Scientist: The target is UPF0237 protein RUM_06200, or possibly one domain of it: MRAVVTVIGKDNVGILHQVSGICAEYRANVIEVTQSVLQDLFAMIMLVDISAMTTDFAVLSDRMNQLGEELGLSIHTMHEDIFNSMHRI

The starting binder is a nanobody, numbered sequentially along its chain: QVQLQESGGGLVQAGGSLRLSCAASGSIVIIFAMGWYRQAPGKEREFVAGIGILGKTDYADSVKGRFTISRDNDTVYLQMNSLKPEDTAVYYCAAKDLLGEGLPDGYSYWGQGTQVTVSS

This is the structural model for those sequences.
Amino acid sequence: MRAVVTVIGKDNVGILHQVSGICAEYRANVIEVTQSVLQDLFAMIMLVDISAMTTDFAVLSDRMNQLGEELGLSIHTMHEDIFNSMHRI
Amino acid sequence: QVQLQESGGGLVQAGGSLRLSCAASGSIVIIFAMGWYRQAPGKEREFVAGIGILGKTDYADSVKGRFTISRDNDTVYLQMNSLKPEDTAVYYCAAKDLLGEGLPDGYSYWGQGTQVTVSS
């Protein structure tokens, strides 16, 4: 079972560190990271294995949302199948 | 801004094959989905095939088993086999950049289209 974390917003020091740190706290394993910076804009897609998590998906999702509010970033967490359903234009 | 350039369209006999290509360029953030739509005269634009950044593919029922979508970085391909006259249409490349976060038309990009004509 895998989740996708998306991050968009003003580039700032340590975004990748803070997002992956939350994953580590909940024993969610980071599988793949794609990130891009265009001028001041940071964007990231992180694929995470949540099979070994001891807590609910909602806890991870709420924690990521809190981080987004603290940093002024748009952070969303979703199941991989939901993310893949978005590829129709 | 992202620009999409299609190529590979043309005229082909029924039962034949064509391979479409579409390359994205410009101010790319993260293109998380690419795909193909088509529009025949007098009809609405319809989904043909899509491929996401994680490799998941999706096909319209009318093309399953005949068309294959693939992606290499920011270039998407559509291998069209066993073509039928009903496949005749303008084929449009489309892409979603992450900046567009689920907005249907806000940050979606479209190519100019390439004509595919299948004669009987």

All structures and binding effects here are computed rather than measured.

In the first round, does V to T at position 29 make the binder bind better?

Colleague: No, predicted binding stays about the same, so the parent sequence stands. In CDR1, V29 packs against target L38 and makes a backbone hydrogen bond to S36. T29 trades these for target A43, while binder I28 picks up L38 and L41, which may compensate.

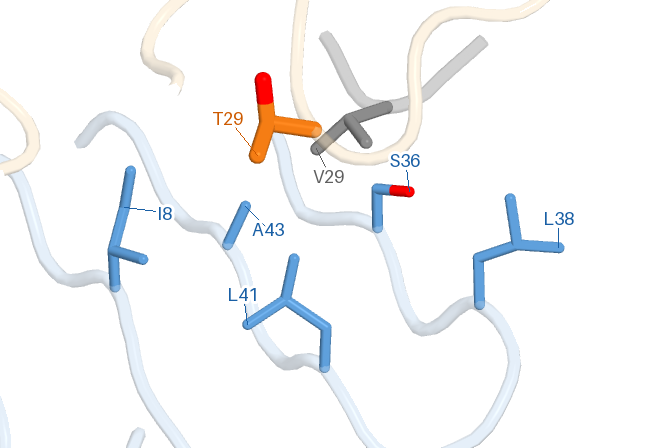
V to T at position 29 near target S36, L38 and A43, with the old side chain gray, the new one orange and target residues blue. The close-ups each come from a single predicted structure, whose polar contacts are dashed; the text counts only contacts that most of the models share.

Scientist: How would binding shift with A to S at position 33?

Colleague: It is predicted to weaken, so we keep alanine. This CDR1 residue rests against target H87. Serine keeps that contact and adds a hydrogen bond to the H87 backbone, but binder I30 loses target Q35. The new bond may not repay the cost of stripping water from a hydroxyl.

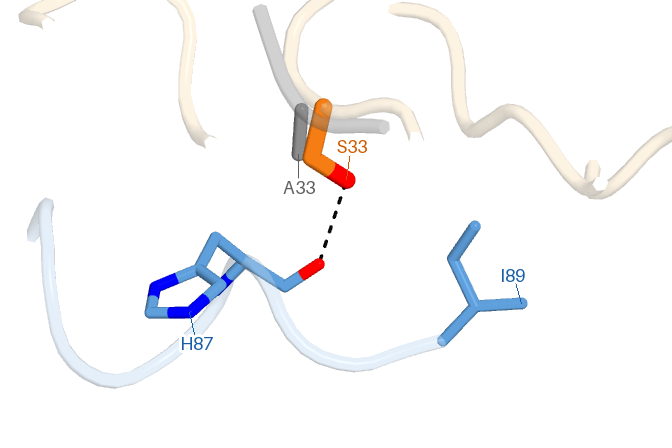
A to S at position 33, with target H87 and I89.

Scientist: How do you rate I to R at position 30 together with K to R at position 56?

Colleague: Strongly negative for predicted affinity, and neither is kept. In CDR1, I30 lies across target T34, Q35, S36, A43, M44 and I45, while K56 in CDR2 touches target N84. The variant has no reliable modelled placement. A long, charged arginine plausibly suits that uncharged strand surface poorly, but the replacements aren't separated.

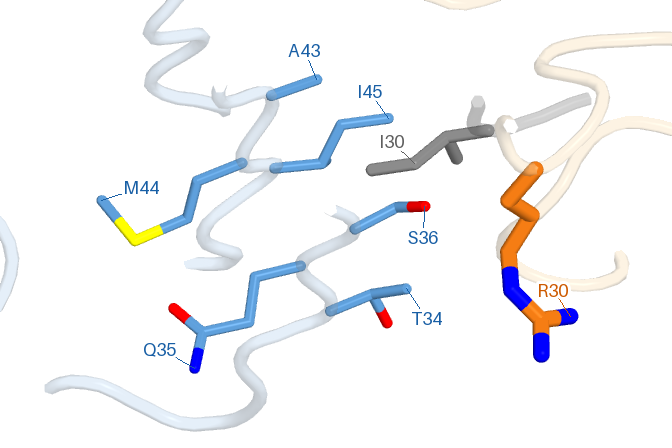
I to R at position 30, with target T34, S36, A43 and I45.

Scientist: Tighter or looser after I to E at position 53 and K to H at position 56?

Colleague: Looser, by prediction, so the parent sequence stays. In CDR2, I53 packs against target I45 and F83. Glutamate keeps I45 and hydrogen-bonds to T34, but leaves F83. H56 holds target N84 and adds H87. A charge among hydrophobic side chains may be the cost, though either replacement could be responsible.

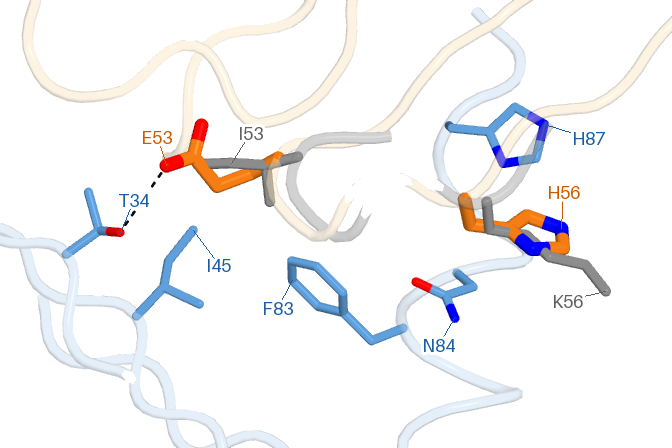
I to E at position 53 and K to H at position 56, with target T34, I45, F83, N84 and H87.

Scientist: Does K to G at position 56, by itself, improve binding?

Colleague: No, it is expected to bind worse, and lysine stays. Glycine has no side chain to lay against target N84 and only grazes H87. That lost packing, or a more flexible CDR2, could explain it.

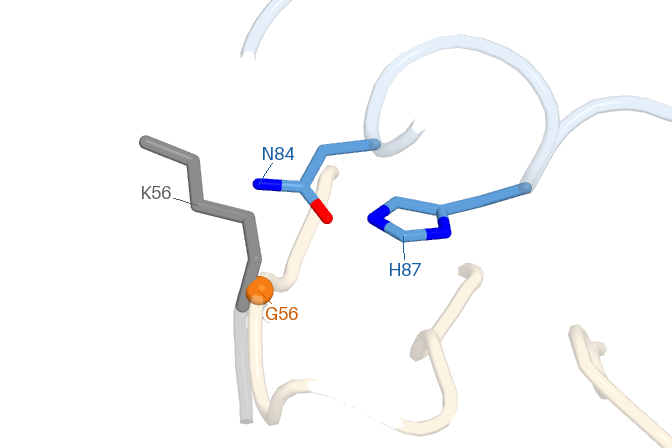
K to G at position 56, with target N84 and H87.

Scientist: What happens with I to F at position 30 and G to D at position 102?

Colleague: Predicted binding falls sharply, and both are dropped. No dependable complex emerges, so there are no new contacts to read. A rigid ring may not fit where I30 meets the target strands. G102 in CDR3 has no stable target contact, but replacing glycine could still restrict the loop.

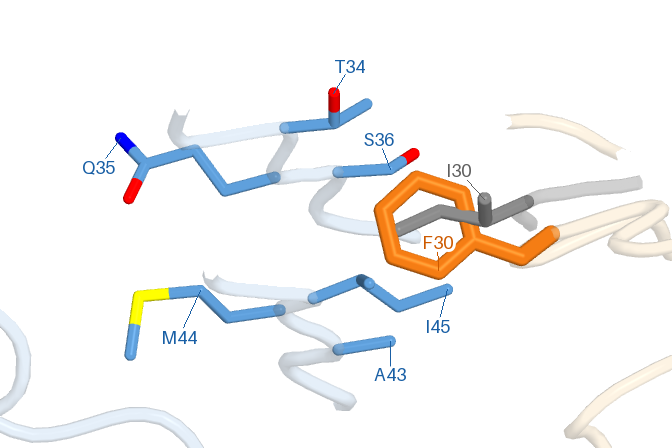
I to F at position 30, with target T34, S36, A43 and I45.

Scientist: How do you rate L to F at position 54?

Colleague: Strongly positive for predicted affinity, and this becomes the parent sequence. In CDR2, L54 touches target L47 and F83. Phenylalanine keeps both and extends to V4, E32 and I45, while binder I53 lets go of I45. The broad ring seems to fill a mostly hydrophobic patch between the target's strands and helix that leucine only partly covers.

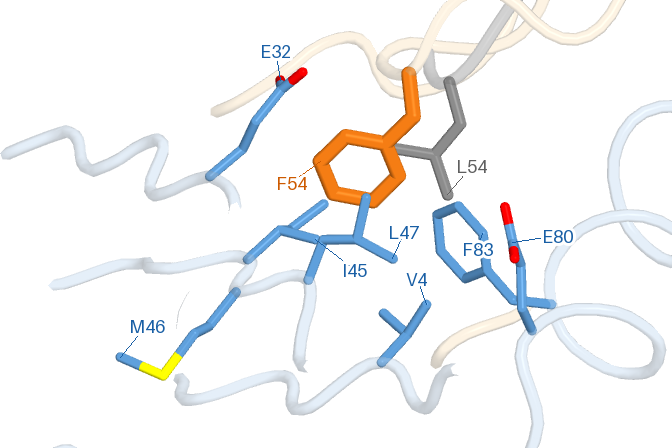
L to F at position 54, with target V4, E32, I45, L47 and F83.

Scientist: Tighter or looser with D to N at position 58 and L to I at position 98?

Colleague: Looser in the prediction, so neither carries forward. D58 in CDR2 forms a salt bridge with target R88, which neutral asparagine barely reaches, and binder F47 loses R88 too. In CDR3, L98 packs on target I8 and I45, whereas isoleucine meets I8 and A43. The lost charge pairing and the altered branching could each contribute.

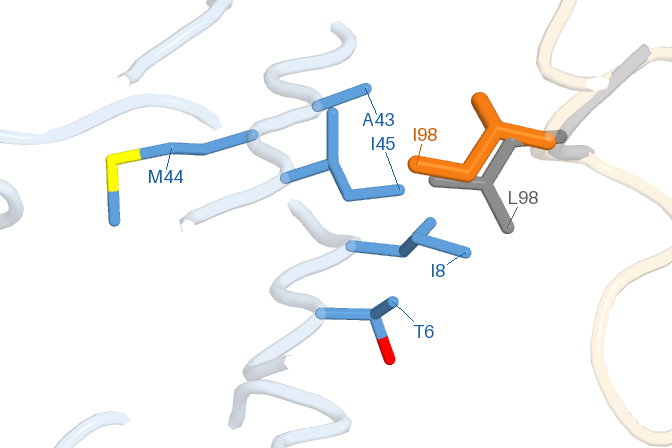
L to I at position 98, with target I8, A43 and I45.

Scientist: Do F to L at position 54 and P to G at position 104 help?

Colleague: No, modelled binding is much worse, and the parent sequence stands. L54 retains only target F83. P104 in CDR3 sits against target M78 and M86, while glycine just brushes M86. This gives up the ring that helped earlier and may also loosen a loop that proline stiffens.

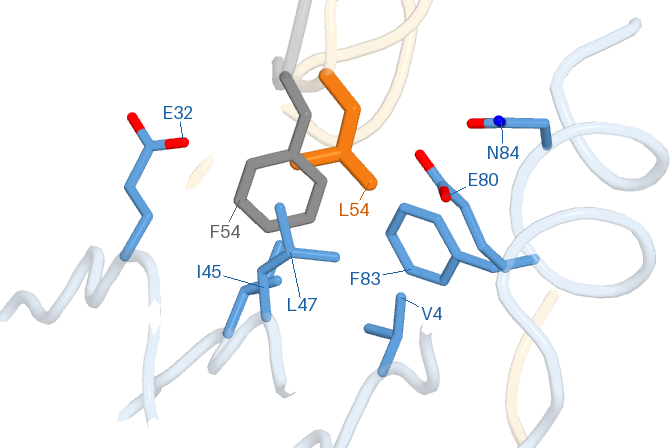
F to L at position 54, with target V4, E32, I45, L47 and F83.

Scientist: How would binding respond to K to Y at position 96?

Colleague: It is expected to weaken greatly, so we keep lysine. K96 in CDR3 hydrogen-bonds to the backbone of target M86 and R88 and packs on I89. Tyrosine touches H87 and I89 but loses those bonds, and binder I53 and F54 both slip off target F83. A flexible chain ending in an amine seems better suited to these backbone carbonyls.

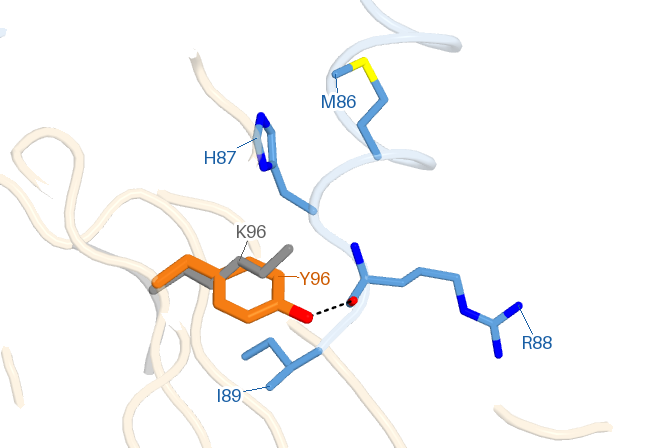
K to Y at position 96, with target M86, H87, R88 and I89.

Scientist: What is your rating for I to S at position 28 with A to S at position 33?

Colleague: Strongly negative, by prediction, and neither is adopted. In CDR1, I28 only skims target S36 and L38, and serine is similarly peripheral. S33 again bonds to the target H87 backbone, now without packing against that residue. It was unfavorable alone earlier, but these modest contact changes don't explain so large a drop.

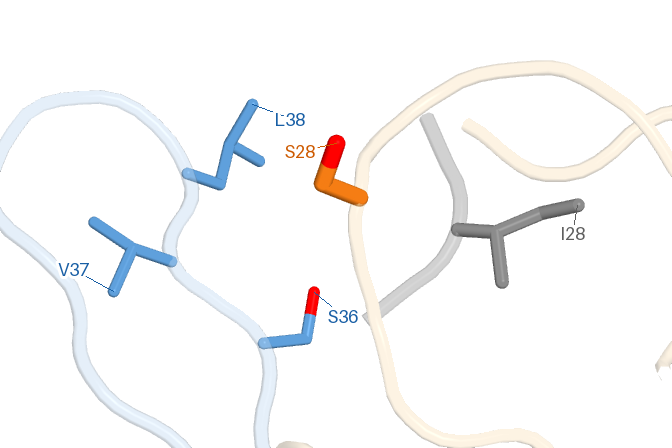
I to S at position 28, with target S36, V37 and L38.

Scientist: Tighter or looser after G to A at position 52 and F to L at position 54?

Colleague: Much looser, as computed, so the parent sequence remains. The variant has no trustworthy docked arrangement. It lacks the ring covering target V4, I45 and L47. G52 hardly touches target H87, so any added harm from alanine might come through the shape of CDR2.

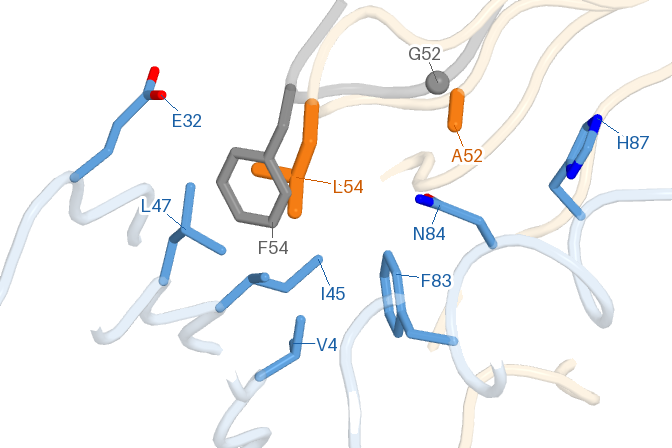
G to A at position 52 and F to L at position 54, with target V4, I45, L47, F83 and H87.

Scientist: Is binding better with I to T at position 30 and L to E at position 98?

Colleague: No, it is predicted to be far worse, and both are discarded. Again the binder finds no convincing position. I30 and L98 both pack on target I45 and nearby strand residues, so making one polar and the other charged probably undermines a shared hydrophobic contact. Their separate costs are unknown.

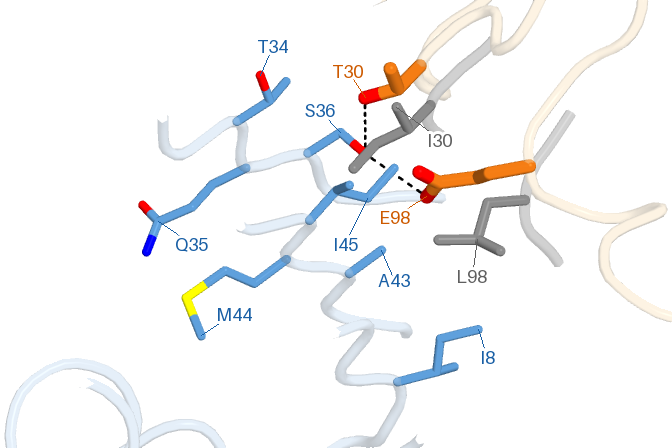
I to T at position 30 and L to E at position 98, with target I8, T34, A43 and I45.

Scientist: How would L to T at position 98 alone shift things?

Colleague: Predicted binding weakens greatly, so leucine stays. Threonine loses target I45 and only grazes I8 and A43. Farther away, binder A33, F47 and I53 lose target H87, R88 and F83, respectively. Leucine's reach and nonpolar tip appear to help seat the whole binder, which fits the isoleucine and glutamate rounds too.

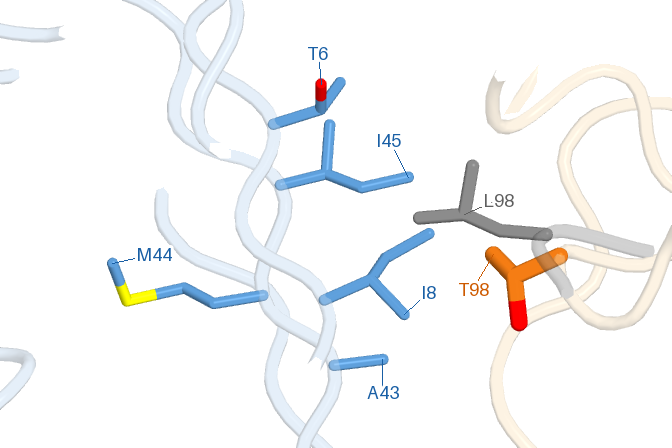
L to T at position 98, with target I8, A43 and I45.

Scientist: How do you rate F to L at position 54 with D to G at position 105?

Colleague: Strongly negative in the prediction, leaving the parent sequence unchanged. L54 again holds only target F83. D105 in CDR3 barely meets target M86, and glycine makes no lasting contact. Losing the ring is the likelier cause, given its earlier effect alone, though glycine may contribute.

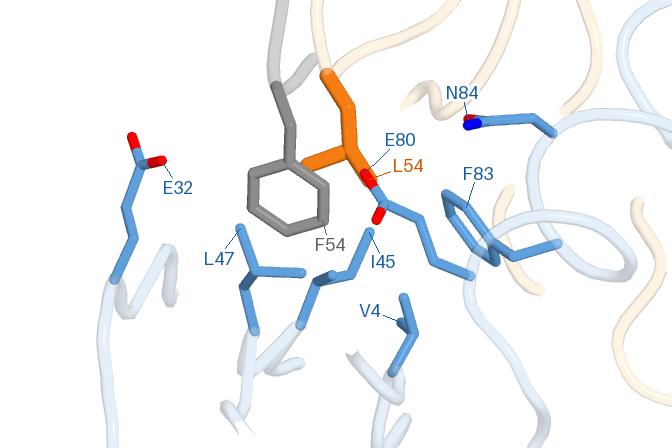
F to L at position 54, with target V4, E32, I45, L47 and F83.

Scientist: Tighter or looser with F to Y at position 32 and A to Y at position 94?

Colleague: Tighter, by prediction, and both enter the parent sequence. In CDR1, F32 contacts target I45, F83 and H87, while tyrosine keeps only F83. At the base of CDR3, A94 touches just target I89. Tyrosine there also packs on H87 and hydrogen-bonds to its backbone. That firmer hold on the target's tail may outweigh lost contacts, including those of binder P104, but this round can't apportion the credit.

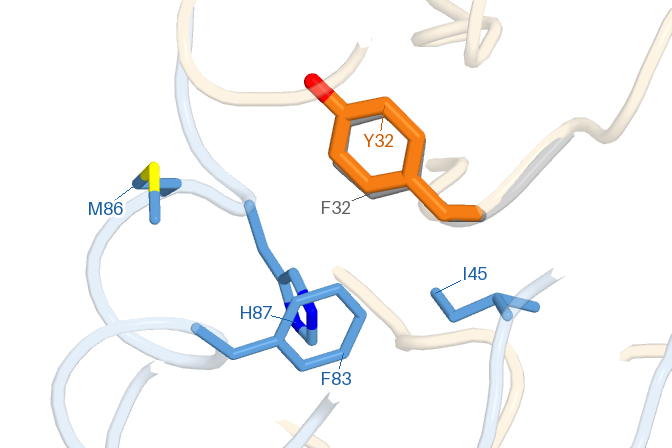
F to Y at position 32, with target I45, F83, M86 and H87.

Scientist: Does Y to A at position 94, keeping Y32, improve binding?

Colleague: No, it is predicted to bind worse, so Y94 stays. Alanine keeps target I89 but loses both the packing and the bond with H87, and binder K96 loses its bond to the target R88 backbone. This isolates a contribution from Y94, probably through its reach and hydroxyl. Whether Y32 helps remains open.

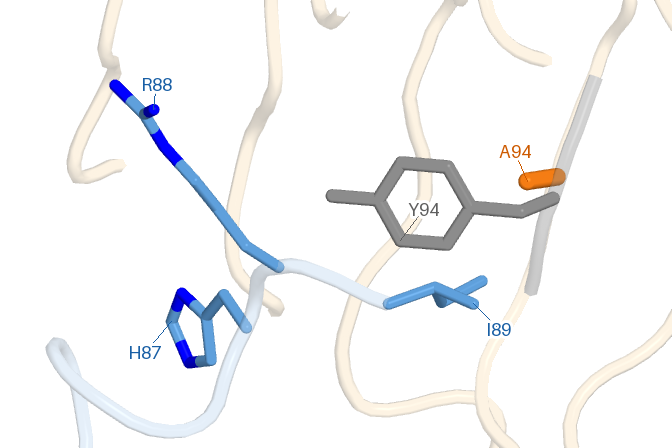
Y to A at position 94, with target H87, R88 and I89.

Scientist: How would binding change with F to T at position 54?

Colleague: It is expected to weaken, so phenylalanine stays. Threonine keeps target F83 and hydrogen-bonds to E80 and N84, but gives up V4, E32, I45 and L47. As with leucine, the smaller side chain covers less of the patch, and the new bonds apparently don't make up for it.

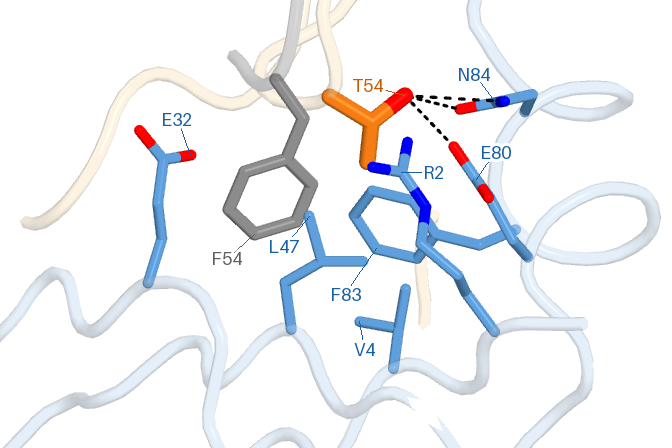
F to T at position 54, with target V4, E32, L47, E80, F83 and N84.

Scientist: Which design is best overall?

Colleague: The one with L to F at position 54, F to Y at position 32 and A to Y at position 94. It is predicted to bind far better than the start, with a confidently modelled interface: QVQLQESGGGLVQAGGSLRLSCAASGSIVIIYAMGWYRQAPGKEREFVAGIGIFGKTDYADSVKGRFTISRDNDTVYLQMNSLKPEDTAVYYCYAKDLLGEGLPDGYSYWGQGTQVTVSS

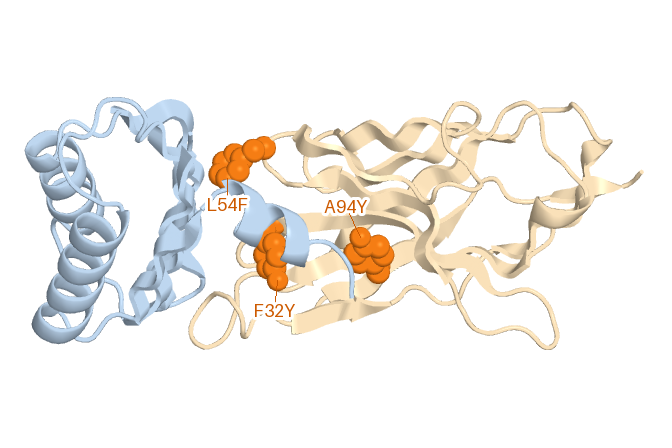
The whole final complex, with the target pale blue, the binder pale orange and side chains that differ from the start as orange spheres.

Scientist: So what does this target want from a binder?

Colleague: The predictions favor hydrophobic coverage of its strands and neighboring helix. That means an aromatic ring at binder position 54 against target V4, I45, L47 and F83, and leucine at 98 against target I8. They also favor keeping binder I30 and I53 around target I45, although those were only changed in pairs.

The target's tail, M86 to I89, appears to want packing combined with well-placed polar groups. Binder Y94 and K96 bond to its backbone, framework Y37 and W110 pack on I89, and D58 pairs with R88, though that salt bridge was never tested alone. Small, nonpolar A33 and long K56 are favored nearby.

The predictions argue against shrinking binder positions 54, 56, 94 or 98, putting tyrosine at 96, or introducing charge on the hydrophobic face. They also caution against trading packing for hydrogen bonds, since new bonds at 33, 53 and 54 all come with weaker predicted binding.